Minibinder against ribosomal protein bS20: what each swap does at the interface

Target, small ribosomal subunit protein bS20 from Parachlamydiales: MAKDKAGDKKAPVRRPQAQKRDIQNKKRRLINKSFLSSLRTTLKQFAAAVEKGDKEAITASLKESYSMLDKGAKRGILKLNAASRKKSRLTAQASAKLA
Starting binder, 89 residues: MDEIRELLRRLRETVANEDLSEAEKKAKVVDFAIAFGEAFQELYEENPDDEIAELASDLVNYAFESEDESAEEVAAELIRRVEEFMESQ

Predicted starting complex, target first:
């Protein structure tokens, strides 16, 4: 029997209704590319603000970072403890520069 | 896939760079984990296999949970998981 190649591992013989239900049932585990792109950008902006010592940028980007991490946890993309640990680390970095 | 291979190469170069402090390496390793997540999410949108979405999520969460570990240890685990997935393709 010939082995199908890796690029097309799942044979897509599905009715449209079943496919829609599979997508809905998987919502909680899905990673949103747009969310990850925004999170990465926000964290890079924070790191740049901290490096420059720009207190207004640090404060603004910290608030945005908290918002993104909270959203990730609520959407199930991030585990609660992962989000909490990251928030704590960001706050420590900001405090070192804002003091 | 080409993006993922480039990320692997750059991650290895970053960890091996003796001019970077441990703190700098840790920050960059976390950034690589998110970048892997982005790349796998893009692959998932083209090929909706649950394994891909789970890997994307697992890499990011692992990195956030493991920031206290050495950059070398975290990077090695990221690389191991990514390469294992690529070999299974």
């Amino acid at each position: 029997m010939a082995k199908d190649k890796a690029g097309d591992k799942k044979a897509p013989v599905r009715r449209p209704q079943a496919q829609k239900r599979d997508i809905q049932n998987k919502k909680r585990r899905l990673i949103n590319k747009s969310f990850l792109s925004s999170l990465r950008t926000t964290l890079k902006q924070f790191a740049a603000a901290v490096e420059k010592g720009d207190k207004e940028a640090i404060t603004a980007s910290l608030k945005e970072s908290y918002s993104m991490l909270d959203k990730g946890a609520k959407r199930g993309i991030l585990k609660l403890n992962a989000a909490s640990r990251k928030k704590s680390r960001l706050t420590a970095q900001a405090s070192a520069k804002l003091a | 896939m080409d993006e993922i291979r480039e990320l692997l190469r750059r991650l290895r170069e970053t960890v091996a760079n003796e001019d970077l402090s441990e703190a700098e390496k840790k920050a960059k390793v976390v950034d690589f984990a998110i970048a892997f997540g982005e790349a796998f999410q893009e692959l998932y949108e083209e090929n909706p296999d649950d394994e891909i979405a789970e890997l994307a999520s697992d890499l990011v969460n692992y990195a956030f949970e493991s920031e206290d570990e050495s950059a070398e240890e975290v990077a090695a685990e990221l690389i191991r998981r990514v390469e294992e997935f690529m070999e299974s393709q």

bS20 is a ribosomal protein that binds 16S rRNA, and it is rich in basic residues. The binder's site on it has two parts: a stretch from R29 to A47, and a second from L69 to Q93 that includes the loop at G76-K79. Positive side chains (R29, K33, R40, K44, K79, R85, K86, R89) surround greasy ones (L36, L39, I77, L78, A82).

The starting binder uses helices 2 and 3 and the loop after helix 3. On helix 2, D31 and E38 pair with target R40, and I34 lies against it. On helix 3, N61 hydrogen-bonds to the target backbone at I77 and K79, F64 sits among L39, L78, A82 and K86, and E65 pairs with K79. In the loop, E67 and D68 reach R89.

Everything below, structures and effects alike, is a model's computed expectation; it is plausible, but nothing has been measured. Each round changes the baseline, meaning the best design so far, and the swaps are kept only if the result is predicted to bind more tightly.

1. Round 1 is A23->E/A27->D, both on helix 2. The pair is predicted to bind more tightly, so it joins the baseline. Neither alanine has a steady target contact. E23 and D27 both form salt bridges with target R89 and hydrogen bonds to Q93, and E23's backbone also bonds to R89. The likely reason is charge: two acids now face a basic patch that the alanines left unused.

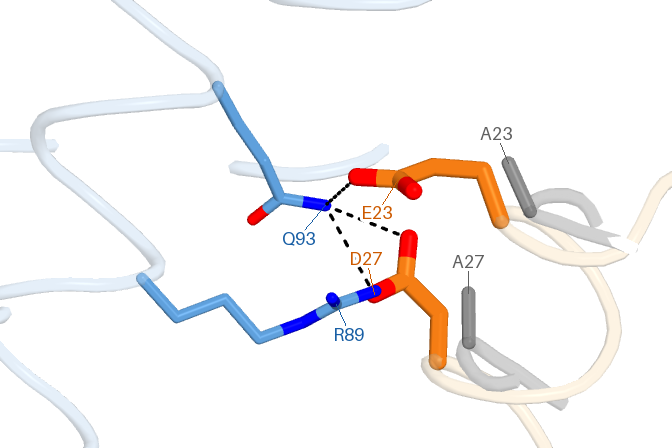
Binder swaps A23->E and A27->D beside target R89 and Q93, with the old side chains gray, the new ones orange and the target's residues blue. In every panel, a dashed line is a polar contact in that particular model; only those that persist from model to model count as bonds in the text.

2. Round 2 is D27->Y/D31->K/Y44->D, all on helix 2. This version is predicted to bind far more weakly, and the baseline stays. D27 was pairing with target R89, D31 with R40 and K44, and Y44 was hydrogen-bonded to N25. With the swaps, the model finds no docking it trusts. K31 would put a positive charge beside R40 and K44, which probably hurts, though the three swaps can't be separated.

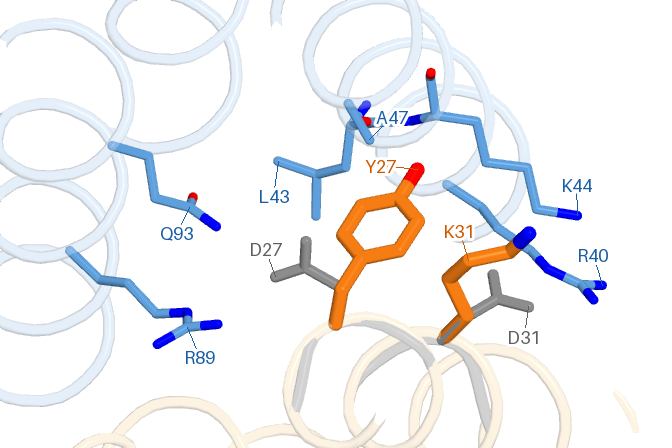
Binder swaps D31->K and D27->Y, laid onto the earlier design's pose, near target R40, K44, R89 and Q93.

3. Round 3 is E38->M on helix 2 with A53->Q/S57->R on helix 3. Together they are predicted to bind more tightly and become part of the baseline. E38 gives up its salt bridge with target R40 and its hydrogen bonds to S37, while M38 still rests on L36 and S37. Q53 now touches R29, and R57 covers I77 despite sitting near R29, a like charge. The added contacts at 53 and 57 may outweigh what 38 loses, but no single swap can take the credit.

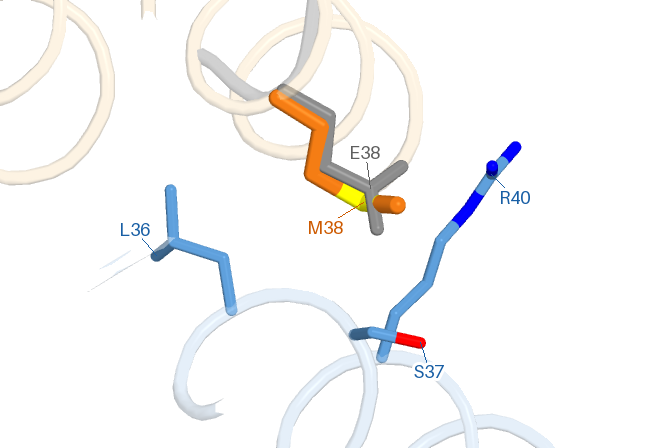
Binder swap E38->M beside target L36, S37 and R40.

4. Round 4 is N61->A/F64->Y/E65->K, all on helix 3. The trio is predicted to bind far more weakly and is dropped. It removes N61's hydrogen bonds to the target backbone at I77 and K79, alters F64 in its greasy pocket, and reverses the charge that pairs with K79. No reliable docked arrangement comes out. K65 facing K79 is the plainest clash in charge, but the blame is shared.

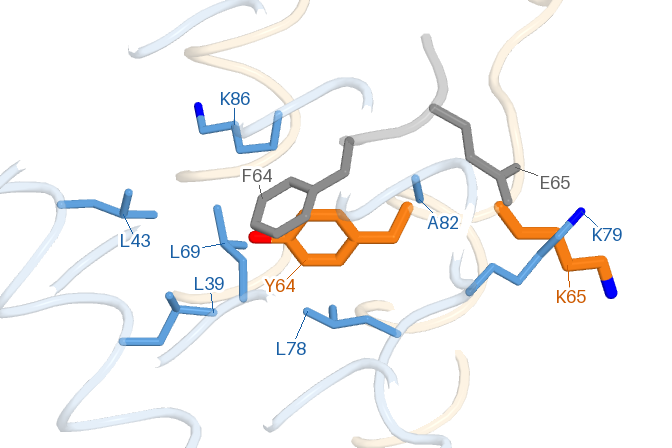
Binder swaps F64->Y and E65->K near target L39, L69, L78, K79, A82 and K86.

5. Round 5 is E54->Y/N61->V, again on helix 3. It is predicted to bind about as tightly as the baseline, which doesn't change. Y54 gains a contact with target L30, while V61 loses N61's backbone hydrogen bonds and only grazes R28 and I77. The whole binder also shifts, bringing D27 to K86 and M38 to R40. Those new contacts may offset the losses.

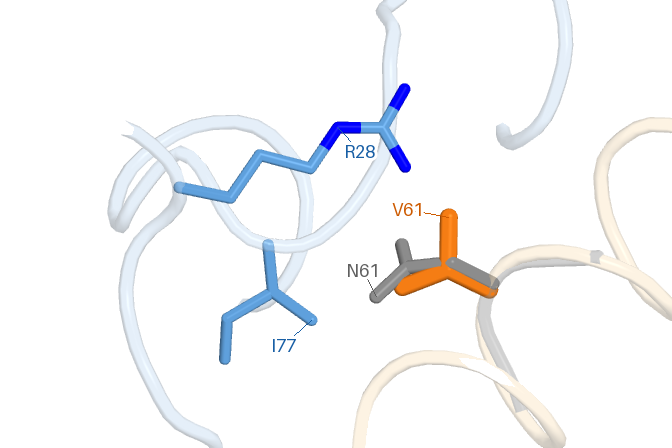
Binder swap N61->V near target R28 and I77, with the old binder laid onto the new pose.

6. Round 6 is V30->N on helix 2 with Q53->P/F64->L on helix 3. No real change is predicted, so the baseline holds. N30 gains a hydrogen bond to target K86, and P53 touches R29, L30 and I31 only lightly. L64 keeps L78 and K86 but lets go of L39, L69 and A82. Leucine is smaller than phenylalanine, which probably explains its shorter reach.

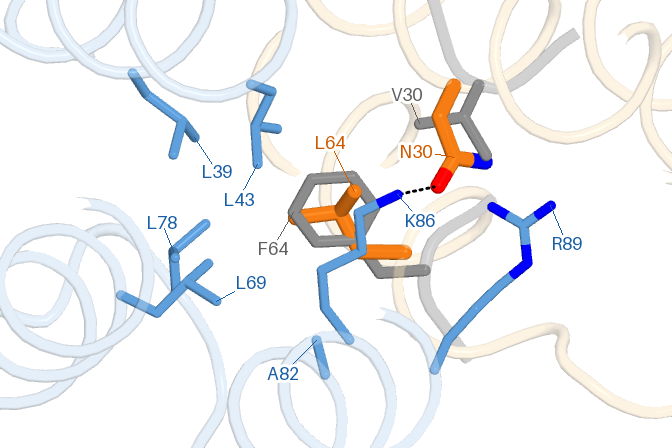
Binder swaps F64->L and V30->N near target L39, L69, L78, A82 and K86.

7. Round 7 is I34->K on helix 2 with Q53->S/E65->Q on helix 3. The prediction is far weaker binding, and the baseline stays. I34 was lying on target L36 and R40, and E65 was paired with K79; in the new version the docking itself becomes unreliable. K34 would bring a positive charge towards R40, and Q65 has no charge to offer K79. Both probably count against it, in unknown shares.

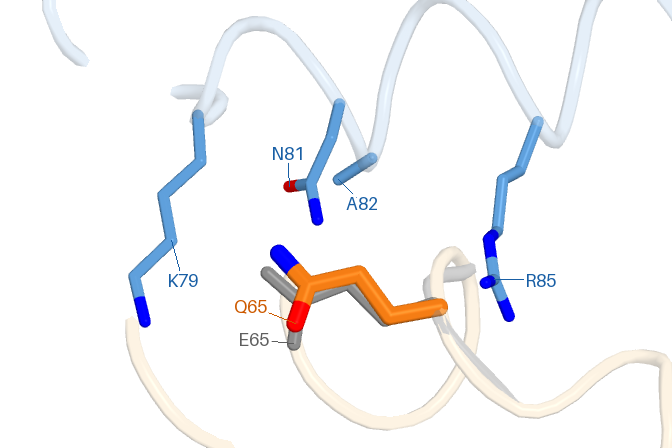
Binder swap E65->Q, laid onto the earlier design's pose, near target K79, N81, A82 and R85.

8. Round 8 is K26->R on helix 2 with N61->T on helix 3. This pair is also predicted to bind far more weakly, and it is not kept. The binder still docks, but T61 only brushes target I77 and has none of N61's hydrogen bonds to the I77 and K79 backbone. R26 sits close to R89, positive against positive. The lost hydrogen bonds are a likely factor, yet V61 loses them too in round 5 without a predicted penalty, so the cause stays open.

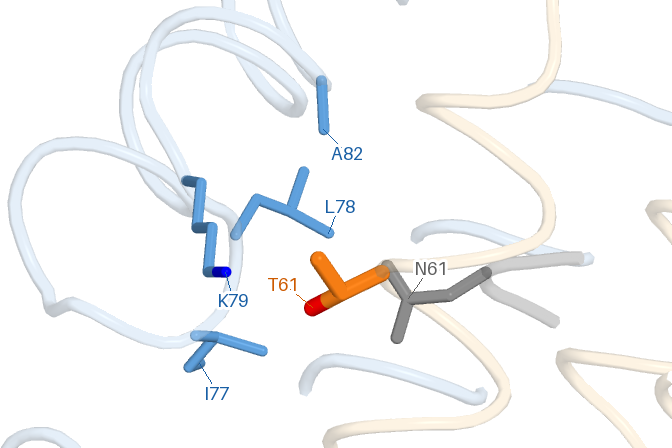
Binder swap N61->T near target I77, L78, K79 and A82.

9. Round 9 is F64->D/E65->S on helix 3 with E67->Y in the loop after it. Predicted binding is far weaker, and the baseline is unchanged. F64 was filling a greasy pocket on the target, E65 was paired with K79, and E67 with R89. None of this survives in a pose the model can stand behind. A charged D64 probably suits the neighborhood of L39, L69 and L78 badly, though two acids are lost as well.

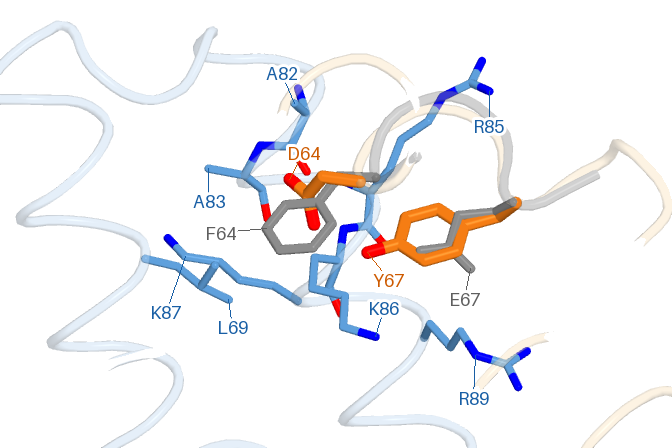
Binder swaps F64->D and E67->Y, laid onto the earlier design's pose, near target L69, A82, R85, K86 and R89.

10. Round 10 is E23->Y/A35->N on helix 2 with F64->L on helix 3. It comes out level with the baseline in predicted binding and isn't adopted. Y23 loses the salt bridge with target R89, while N35 gains a hydrogen bond to R40. L64 holds on to L78, A82 and K86 but not L39 or L69. The gain at 35 may balance the loss at 23.

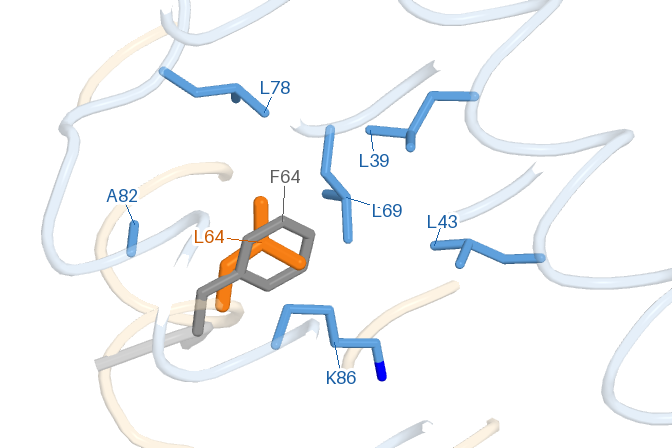
Binder swap F64->L near target L39, L69, L78, A82 and K86.

11. Round 11 is Q53->H/N61->F on helix 3 with E67->I in the loop. Again, predicted binding is about the same, and the baseline stays. F61 gives up the backbone hydrogen bonds but lies broadly over target I77, L78 and K79. I67 trades the salt bridge with R89 for contact with R85 and K86, and H53 moves to L30. Greasy contact may be standing in for the lost polar contacts here.

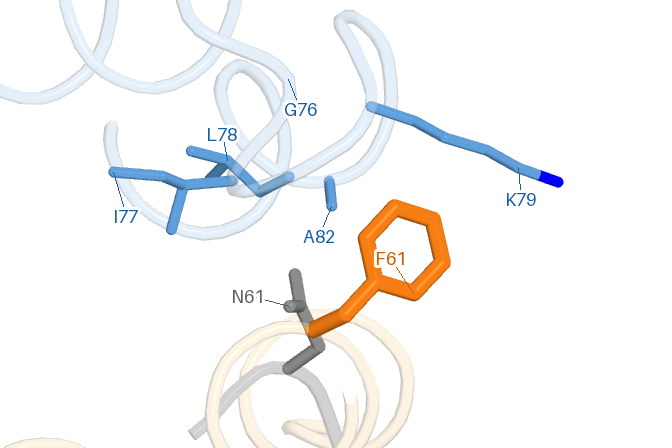
Binder swap N61->F near target G76, I77, L78, K79 and A82.

12. Round 12 is E23->W/M38->S on helix 2 with F64->Y on helix 3. These swaps are predicted to bind far more weakly, so they go no further. E23 was paired with target R89, M38 was resting on L36 and S37, and F64 was in its pocket. The model cannot place the new version with any certainty. S38 is small and polar, a poor replacement for methionine's greasy contact, but the contacts can't say which swap does the damage.

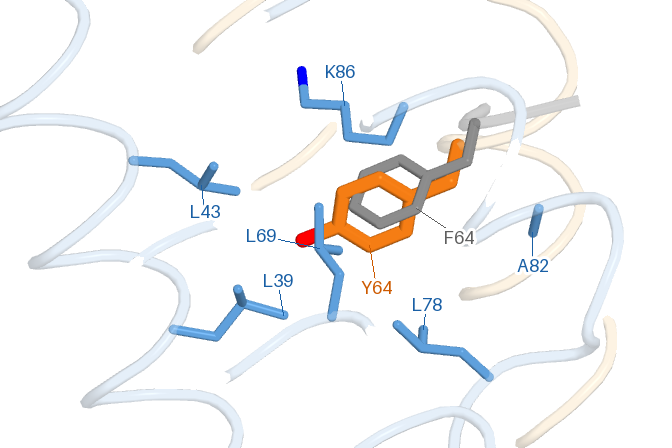
Binder swap F64->Y near target L39, L69, L78, A82 and K86.

13. Round 13 is D31->E/G37->M on helix 2 with E54->K on helix 3. It is predicted to bind more weakly, and the baseline holds. E31 keeps its negative charge but loses the salt bridges with target R40 and K44, touching only K44. M37 gains L36 and I77, and K54, like E54, has no steady contact. D27 also lets go of R89 and Q93. The lost charge pairs probably outweigh M37's gain.

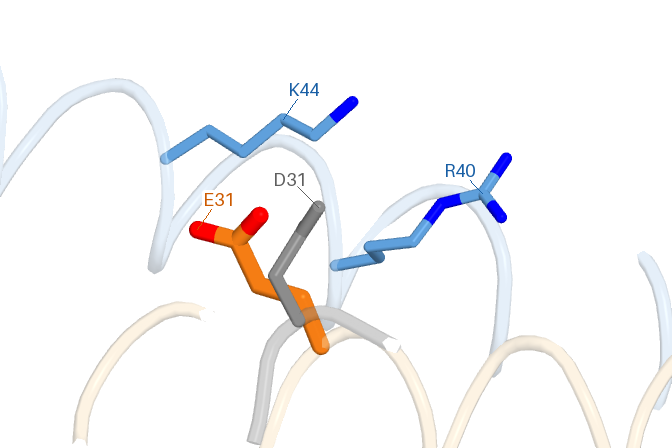
Binder swap D31->E beside target R40 and K44.

14. Round 14 is E42->R on helix 2, Q53->A on helix 3 and E72->K on helix 4. Predicted binding is about the same, with no change to the baseline. R42 loses the salt bridge with target K33, A53 only skims L30, and residue 72 has no steady contact before or after. These contacts look dispensable, at least in this combination.

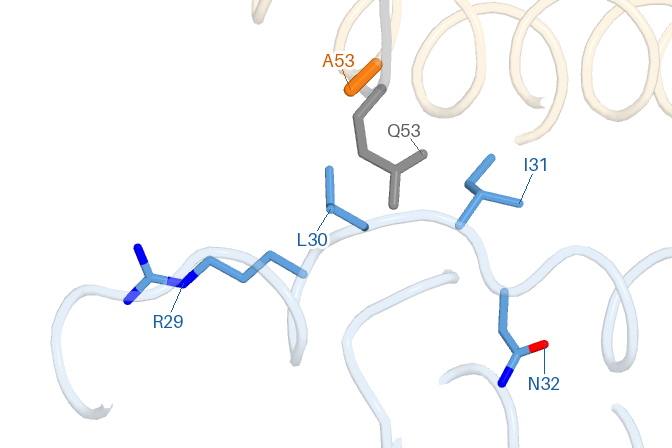
Binder swap Q53->A near target R29, L30, I31 and N32.

15. Round 15 is E23->S/M38->L, both on helix 2. The result is predicted to bind neither noticeably better nor worse, and the baseline remains. S23 swaps the salt bridge with target R89 for hydrogen bonds to the same residue. L38 keeps L36 and S37 and adds K33. Both positions hold their partners, which fits the flat result.

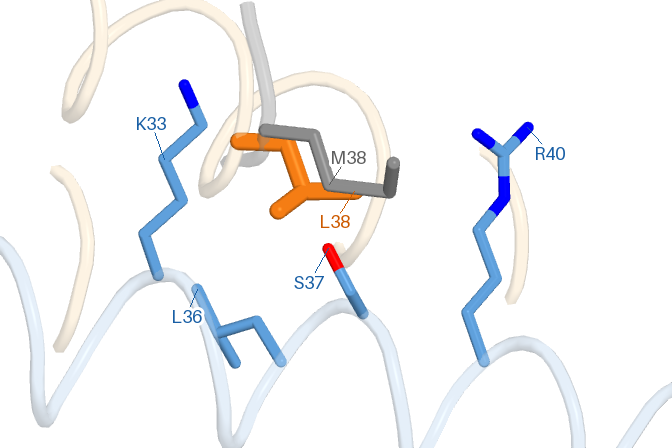
Binder swap M38->L near target K33, L36, S37 and R40.

16. Round 16 is D27->S/Y44->G, also on helix 2. It is predicted to bind more weakly and is set aside. S27 has no steady target contact, so the salt bridge with R89 and the hydrogen bond to Q93 are gone. G44 gains a hydrogen bond from its own backbone to R29. Losing the charge at 27 is the likelier cause, though Y44 changes too.

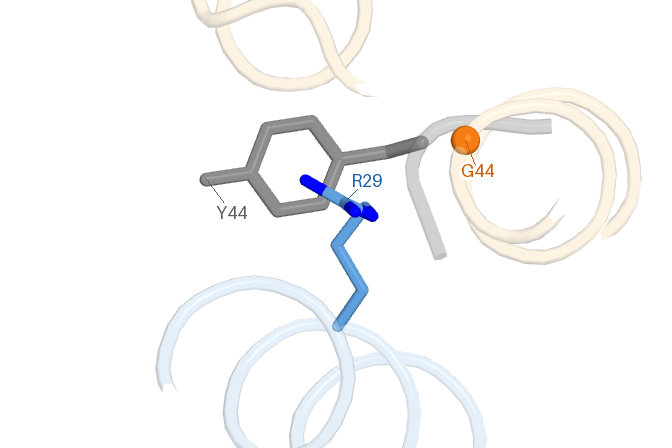
Binder swap Y44->G near target R29, with the old binder laid onto the new pose.

17. Round 17 is M38->E/Q41->M on helix 2 with Q53->A on helix 3. Predicted binding is about the same, so nothing is carried forward. E38 regains the salt bridge with target R40 and the hydrogen bonds to S37. M41 spreads over I31, N32 and K33, where Q41 met only K33, and A53 loses R29. Position 38 seems to accept either chemistry.

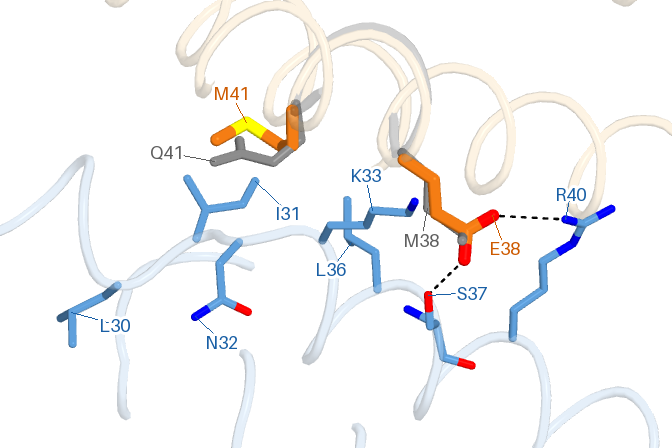
Binder swaps M38->E and Q41->M near target I31, K33, L36, S37 and R40.

18. Round 18 is G37->A/Q41->M on helix 2 with F64->L on helix 3. This set is predicted to bind more tightly and becomes the new baseline. M41 reaches target I31 as well as K33, while L64 keeps L78, A82 and K86 but drops L39 and L69. A37 touches L36 as lightly as G37 did. Q53 and R57 also gain hydrogen bonds to the target backbone, at I31 and R29. Those extra contacts may explain the gain, but no one swap is isolated.

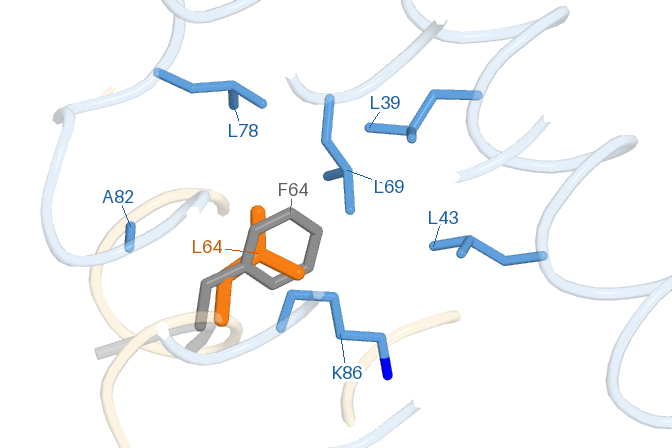
Binder swap F64->L near target L39, L69, L78, A82 and K86.

The round 18 design is the best overall, and it is predicted to bind far more tightly than the starting binder. It carries A23->E, A27->D, G37->A, E38->M, Q41->M, A53->Q, S57->R and F64->L.

Final binder: MDEIRELLRRLRETVANEDLSEEEKKDKVVDFAIAFAMAFMELYEENPDDEIQELARDLVNYALESEDESAEEVAAELIRRVEEFMESQ

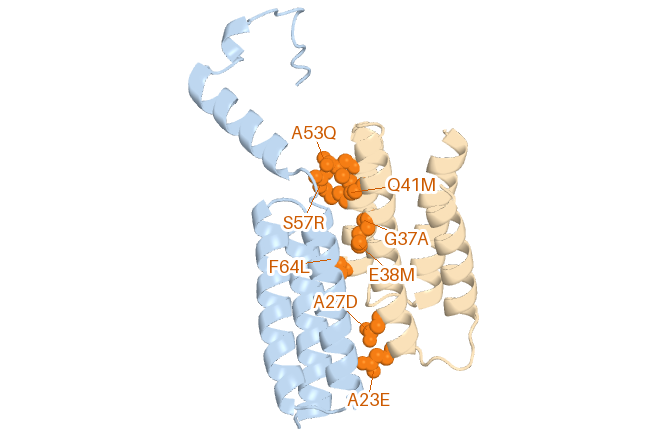
The whole final complex, with the target in pale blue, the binder in pale orange and the side chains that differ from the start as orange spheres.

So what does this target want from a binder? The predictions favor acids facing its basic patches: D27 for R89 and Q93, D31 for R40 and K44, and E65 for K79. Every round that changes one of these is predicted to do worse, though always with other swaps alongside. Not every acid matters equally: 23, 42 and 67 each tolerate some replacements.

Between the charges, keep greasy side chains. I34 lies on L36, L39 and R40, and its one replacement, lysine, falls in a failed round. Position 64 takes phenylalanine or leucine, while tyrosine and aspartate appear only in rounds predicted to be far worse. Methionine at 41 is neutral in one set and part of a gain in another. Position 38 accepts methionine, leucine or glutamate; serine there is doubtful.

N61 is worth keeping for its hydrogen bonds to the I77 and K79 backbone, although valine and phenylalanine hold level in their sets. Position 53 is forgiving. Above all, avoid placing new positive charge against R40, K44 or K79, and avoid stripping out several core contacts at once.